# Nanobody mutations at a helical face of a Fictibacillus DUF1722 protein

The surface covered by the nanobody was a largely helical patch near the N-terminus of a DUF1722 domain-containing protein from Fictibacillus, where acidic side chains lay among small and hydrophobic ones. Every structure and outcome described here was computed, and none was measured.

Target sequence: MKKQAQQLWTIQKYNVMAKGYAHYKEVQGLLREASAEEDFAAVIEKIQYFEQLKYEKKAVINTLEHIWGYFKKQAEVEEKEAFFAALEEYRKNGDDFSSKPPAAPVSALHKLLEKYPSSYLEKSAFLKENLADDKLLCQP

Starting nanobody: EVQLVESGGGLVQAGGSLRLSCAASGSISGIGVMGWYRQAPGKQRVVVASITSFGYTFYSNSVKGRFTISRDNAKNTVYLQMNSLKPEDTAVYYCWLARLSRPLYWGQGTQVTVSS

Co-folded model of the target and the binder:
């Protein structure tokens, strides 16, 4: 079960973080201490439990900034400004709790990931989730 | 405390089927993972299968395609359907469960004997 737990964590880490930083730290700690098969099964259970929670605005903002850190040395000034403008709009006007991640800042990160590929980030479900306003993205 | 009551073991001919059950009772709130281990004579205890409360399943390679784990969350009961049984499946089968915060509970074991 170790591989399955590690693979699920790679996929769901930023979803869990976007639902609460304390949840992310709990799973990270459980994985660090896990050794027996039942320990890894319990990690999978915990990740699945946190997946059922709503996204919390404060935690989503923290997660978006964390992912931005992968791009901050590579990103052009216009790309940085676009991301932080989308982030500020979400901070001011986003819902405190939501079943979906915010479209504008996640789409900005998607554009960065297309230009600056990361095999690690490409596995993240947070960057692949259905977005709150995915049908209303400006044309583009 | 949690009590685990196992049933369904016994003697069966090779190629046959058995269904194991394990019911949890007592302080049953917060039950997460349920599963099965087995111990053959003279061998170490090994994982057979496990299932999360959300239905995520794991099978050891030796039982994939032959065994099916399932659970009834309303009854806090886990099942192991064992098909196409082989003599090497002969073991004591242990039910286990874990809560989200890690107290682990074990059953007393049930003998499964597969004759050739």
């Amino acid at each position: 079960m170790k591989k399955q737990a590690q693979q699920l964590w790679t996929i769901q880490k930023y979803n869990v973080m976007a639902k609460g930083y304390a949840h992310y730290k709990e799973v990270q700690g459980l994985l660090r201490e896990a050794s027996a098969e039942e320990d890894f099964a319990a990690v999978i259970e915990k990740i699945q439990y946190f997946e059922q929670l709503k996204y919390e605005k404060k935690a989503v903002i923290n997660t978006l900034e964390h992912i931005w850190g992968y791009f901050k040395k590579q990103a052009e000034v216009e790309e940085k400004e676009a991301f932080f403008a989308a982030l500020e709009e979400y901070r001011k006007n986003g819902d405190d709790f939501s079943s979906k991640p915010p479209a504008a800042p996640v789409s900005a990160l998607h554009k960065l990931l297309e230009k600056y590929p990361s095999s690690y980030l490409e596995k993240s479900a947070f960057l692949k989730e259905n977005l709150a306003d995915d049908k209303l993205l400006c044309q583009p | 405390e949690v009590q685990l009551v196992e049933s369904g073991g016994g003697l069966v001919q090779a190629g046959g089927s058995l269904r194991l059950s394990c019911a949890a009772s007592g302080s049953i709130s917060g039950i997460g993972v349920m599963g099965w281990y087995r111990q053959a004579p003279g061998k170490q205890r090994v994982v057979v299968a496990s299932i999360t409360s959300f239905g995520y399943t794991f099978y050891s390679n030796s039982v994939k395609g032959r065994f099916t784990i399932s659970r009834d969350n309303a009854k806090n009961t886990v099942y192991l359907q064992m098909n196409s049984l082989k003599p090497e499946d002969t073991a004591v089968y242990y039910c286990w469960l874990a809560r989200l915060s890690r107290p682990l509970y074990w059953g007393q074991g049930t003998q499964v004997t597969v004759s050739s």

Residues are numbered sequentially along each chain, without an antibody numbering scheme. In the starting model, binder CDR2 lay across target Ile44, Glu45, Gln48, Tyr49 and Gln52 and reached Met1 and Gln4. CDR1 touched target Ala41 and Glu45, while CDR3 and the framework gathered around target Glu37 and Glu38. Each design was built on, and compared with, the current lead, initially this starting nanobody.

## The CDR loops around target Glu38 and Glu45

Design 1, with F54Y in CDR2 and L104S in CDR3, underperformed the starting nanobody in silico. Binder Tyr54 kept the phenylalanine's contacts with target Glu45, Gln48, Tyr49 and Gln52, and binder Tyr56 gained one with Gln48. The small, polar Ser104, however, lost the leucine's packing against target Glu38, a plausible source of the decline.

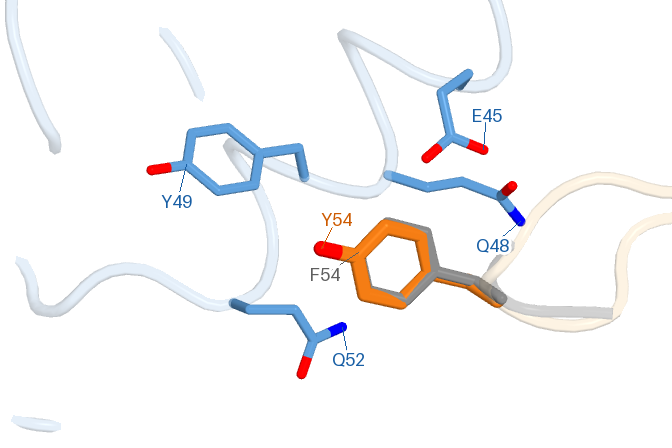
F54Y beside target Glu45, Gln48, Tyr49 and Gln52, with the old side chain in gray, the new one in orange and target residues in blue. Dashes in these pictures mark polar contacts in a single prediction; the discussion ignores those that don't recur across predictions.

Design 2 combined S50D in CDR2 with L104R and underperformed by a wide margin, yielding no reliable model of the complex. Binder Ser50 had grazed target Met1 and Ala41, and Leu104 had rested on Glu38. An aspartate may have been costly to bury near an acidic surface, although the arginine could also have been responsible.

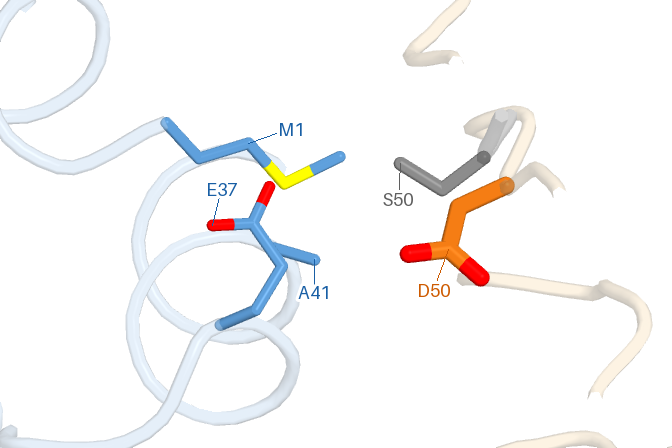
S50D with target Met1, Glu37 and Ala41.

G32T in CDR1 and W96Y in CDR3 made design 3, which also greatly underperformed and could not be placed with confidence. Binder Gly32 had only brushed target Glu45, while Trp96 had packed against Glu38. Threonine may have restricted the loop's backbone, or the smaller ring may have covered the glutamate less well.

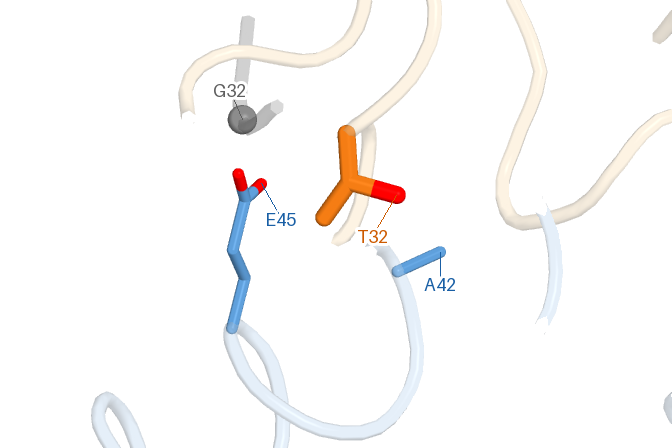
G32T with target Ala42 and Glu45.

Design 4, carrying F58L in CDR2 and A98K in CDR3, outperformed the starting nanobody in silico and became the current lead. Binder Leu58 preserved the contacts with target Met1 and Gln4. Lys98 reached target Glu38, whereas alanine had made no lasting contact, and its positive charge plausibly suited this acidic stretch. In the framework, binder Tyr37 gained packing on target Glu38 and Val47 on Met1, while binder Leu100 exchanged target Glu45 for Leu30. Neither mutation was tested alone.

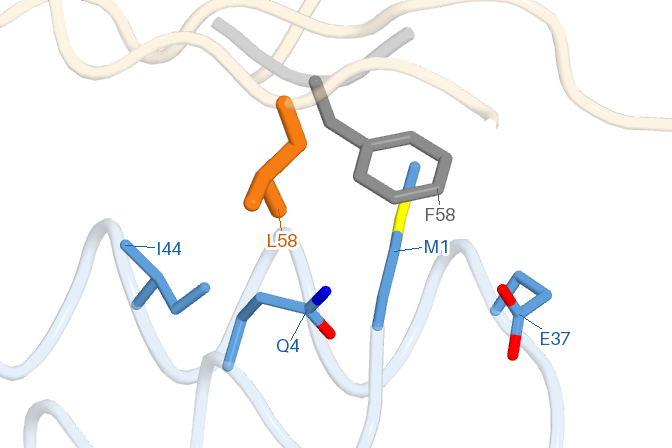
F58L with target Met1, Gln4, Glu37 and Ile44.

## CDR2 and its neighbors along the target helix

Pairing F54Y with R102I in CDR3, design 5 performed about as well as the current lead, which was retained. Binder Tyr54 held target Glu45, Gln48 and Tyr49 but not Gln52, and binder Tyr37 lost its packing on Glu38. Neither arginine nor isoleucine at binder position 102 touched the target consistently, in keeping with the neutral result.

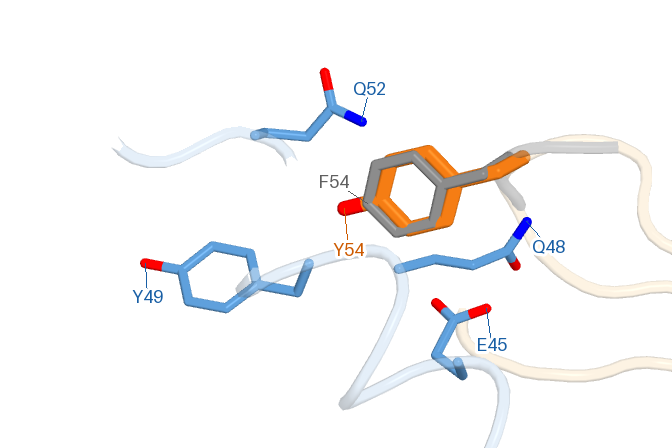
F54Y with target Glu45, Gln48, Tyr49 and Gln52.

Design 6 introduced S53E and L58E into CDR2 and underperformed severely, with no dependable binding orientation. Binder Ser53 had hydrogen-bonded to target Glu45 through both backbone and side chain, so a glutamate there would be expected to meet repulsion. The other glutamate replaced a hydrophobic contact with target Met1 and Gln4. Either could have sufficed.

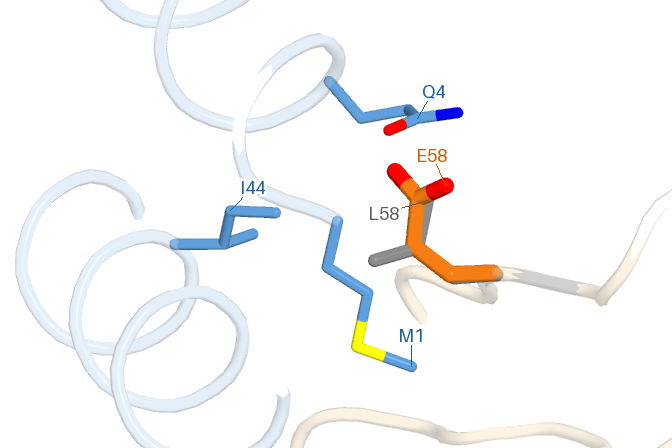
L58E, laid onto the earlier design's pose, with target Met1, Gln4 and Ile44.

With I31N in CDR1 and F54Y, design 7 roughly matched the current lead and did not replace it. Binder Asn31, like the isoleucine, scarcely reached target Glu45. Tyr54 reproduced the phenylalanine's contacts, suggesting that the added hydroxyl was tolerated, although binder Tyr37 again lost its packing on target Glu38.

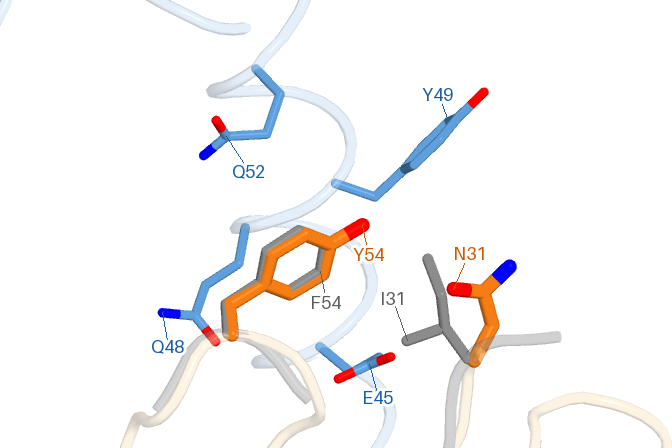
F54Y and I31N with target Glu45, Gln48, Tyr49 and Gln52.

The CDR2 mutations S50R and F54L left design 8 underperforming heavily in silico, without a credible complex. Arginine may have been too long for the space binder Ser50 occupied beside target Met1 and Ala41. Leucine, meanwhile, removed the flat ring that had stretched from target Glu45 to Gln52.

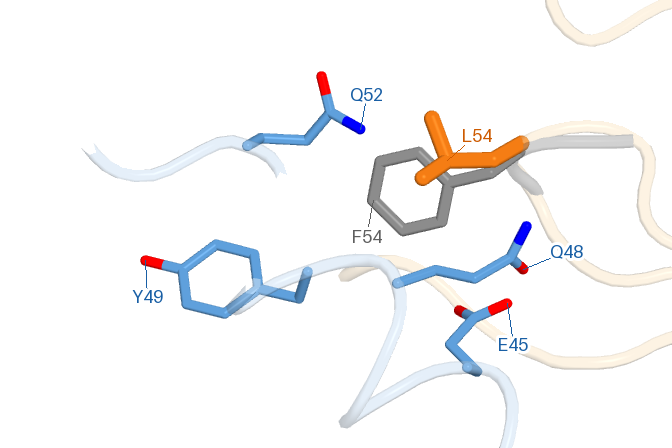
F54L, laid onto the earlier design's pose, with target Glu45, Gln48, Tyr49 and Gln52.

Design 9, with T52P and G55Y in CDR2, likewise underperformed by far and had no well-defined placement. Binder Thr52 had packed on target Glu45 and Gln48 and hydrogen-bonded to the latter, which proline's side chain cannot do. Binder Gly55 had made no persistent contact, but its flexibility may have allowed the loop to turn.

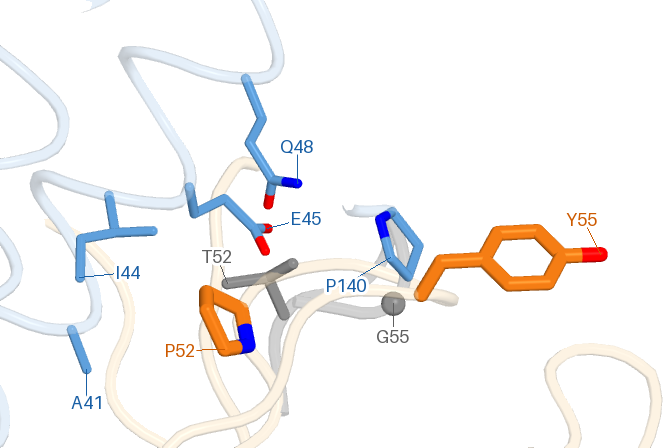
T52P and G55Y, laid onto the earlier design's pose, with target Ala41, Ile44, Glu45, Gln48 and Pro140.

F54V and Y56W, both in CDR2, gave design 10, which underperformed sharply and lacked a trustworthy model. Valine was probably too short to cover the helix as binder Phe54 had. Tryptophan may also have crowded the site where binder Tyr56 had met target Leu8, Ile44 and Gln48.

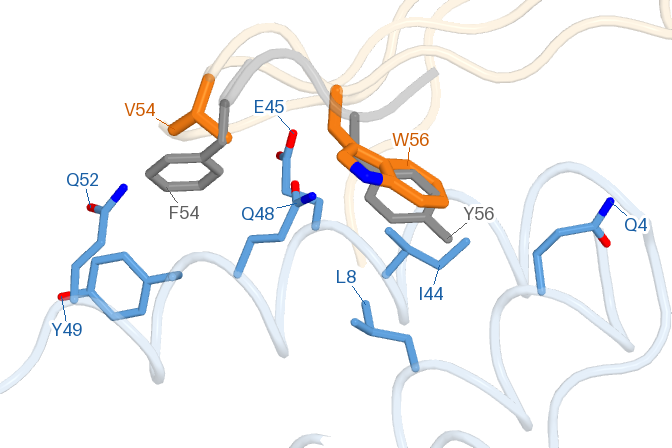
Y56W and F54V with target Gln4, Leu8, Ile44, Glu45, Gln48, Tyr49 and Gln52.

Design 11 joined F54V to the reversion L58F and greatly underperformed, its position on the target again uncertain. Phenylalanine at binder position 58 had packed on target Met1 and Gln4 in the starting model, so the loss of the ring at binder position 54 was the likelier cause.

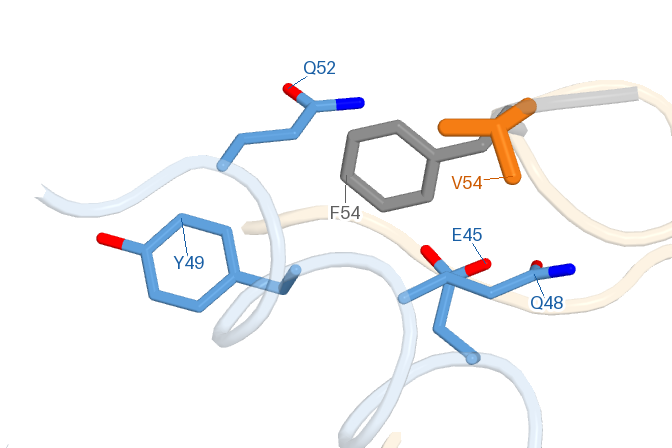
F54V with target Glu45, Gln48, Tyr49 and Gln52.

## The loop edges and the central contacts

Design 12, bearing I31K in CDR1 and P103D in CDR3, outperformed the current lead in silico and took its place. Binder residue 31 still only skimmed target Glu45, and residue 103 had no stable contact before or after. Elsewhere, binder Lys98 formed a salt bridge with target Asp39, and Leu58 gained target Ala41 and Ile44. Binder Tyr37 lost its packing on target Glu38, and Leu100 left target Leu30 and Ala42. The benefit may have been indirect, perhaps through a change in CDR3 shape.

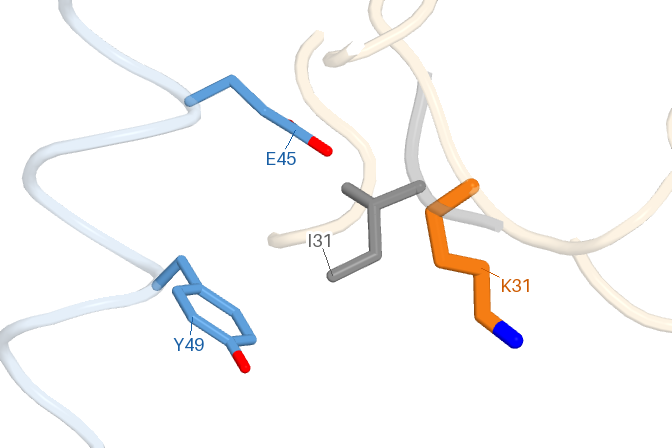
I31K with target Glu45 and Tyr49.

T52V and Y56F each removed a CDR2 hydroxyl in design 13, which underperformed drastically and produced no convincing complex. Binder Thr52 had packed on target Ile44 and Glu45 and hydrogen-bonded to Gln48, while Tyr56 had lain against Ile44 and Gln48. Because both replacements nearly preserved shape, lost polar chemistry was the probable explanation, with the Thr52 bond the clearer candidate.

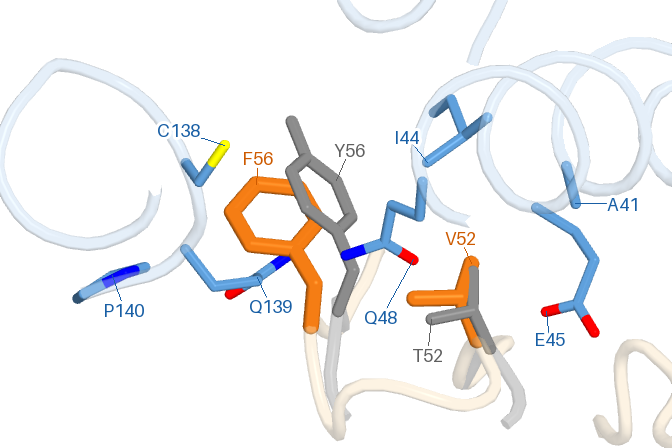
Y56F and T52V, laid onto the earlier design's pose, with target Ala41, Ile44, Glu45, Gln48, Cys138, Gln139 and Pro140.

Design 14 combined V33A in CDR1 with L58F and K98V and performed on a par with the current lead, which stayed. Binder Ala33 kept target Ala41 but lost Glu45, and Phe58 kept Met1 and Gln4 but lost Ala41 and Ile44. Binder Val98 retained only target Ala42, giving up Glu38 and the Asp39 salt bridge, and binder Val47 left Met1. New contacts may have compensated: binder Tyr56 met target Gln4, Trp96 met Ala41, and the Leu100 backbone hydrogen-bonded to target Lys46.

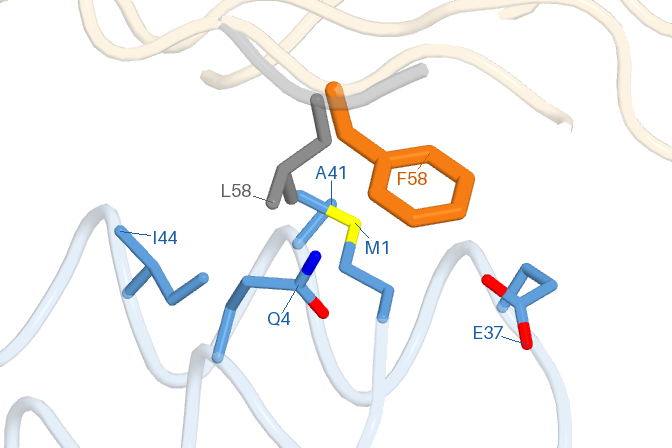
L58F with target Met1, Gln4, Glu37, Ala41 and Ile44.

Design 15, with K31N, F54Y and the CDR3 mutation R99T, outperformed the current lead in silico and was carried forward. Binder Asn31 remained marginal to target Glu45, Tyr54 kept the phenylalanine's contacts, and residue 99 made no steady contact in either form. Binder Val33 shifted from target Glu45 to Ala42 and Leu100 from Glu45 to Tyr49. Binder Tyr37 regained packing on target Glu38, while Leu58 lost Ala41. Asn31 and Tyr54 together had been neutral in design 7, hinting at a role for R99T, but the differing backgrounds left this unproven.

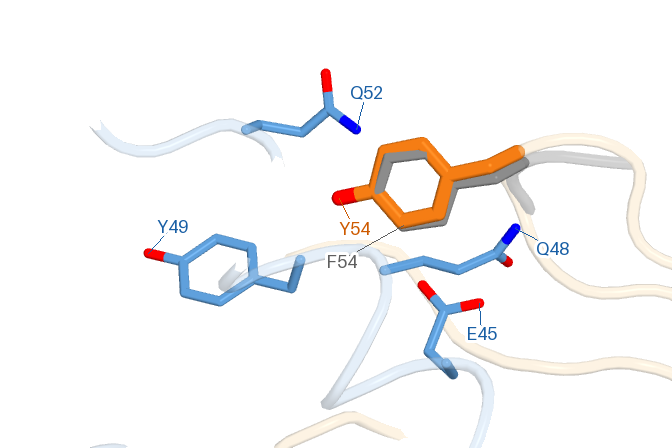
F54Y with target Glu45, Gln48, Tyr49 and Gln52.

## The complex as a whole

Design 15 was the best overall. It differed from the start by I31N, F54Y, F58L, A98K, R99T and P103D and far outperformed it in silico, although its interface was predicted with only moderate confidence.

Final nanobody: EVQLVESGGGLVQAGGSLRLSCAASGSISGNGVMGWYRQAPGKQRVVVASITSYGYTLYSNSVKGRFTISRDNAKNTVYLQMNSLKPEDTAVYYCWLKTLSRDLYWGQGTQVTVSS

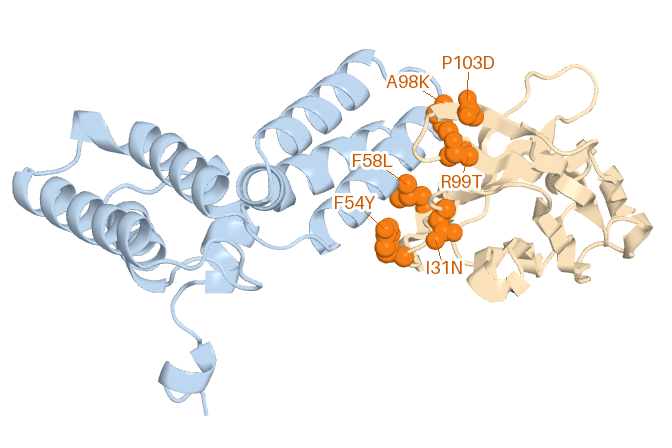
The final complex, with the target in pale blue, the binder in pale orange and the side chains that differ from the start as orange spheres.

The predictions favored a CDR2 with small hydroxyl-bearing residues, Thr52 and Ser53, hydrogen-bonding to target Gln48 and Glu45. Beside them, they favored phenylalanine or tyrosine at binder position 54 over target Glu45 to Gln52, Tyr56 against target Ile44 and Gln48, and leucine or phenylalanine at position 58 against target Met1 and Gln4.

Binder Tyr37, Trp96 and Leu104 supplied the contacts around target Glu38. Positive CDR3 side chains suited the neighboring acids in the final model, where binder Lys98 paired with target Asp39 and Arg102 with target Glu33, although both could be replaced in designs that held level.

The predictions disfavored designs with a charge at binder position 50, glutamates at 53 and 58, an aliphatic residue at 54, or replacements for Gly32, Thr52, Gly55, Tyr56, Trp96 or Leu104. Because these mutations were all tested in pairs, each individual warning remains an inference.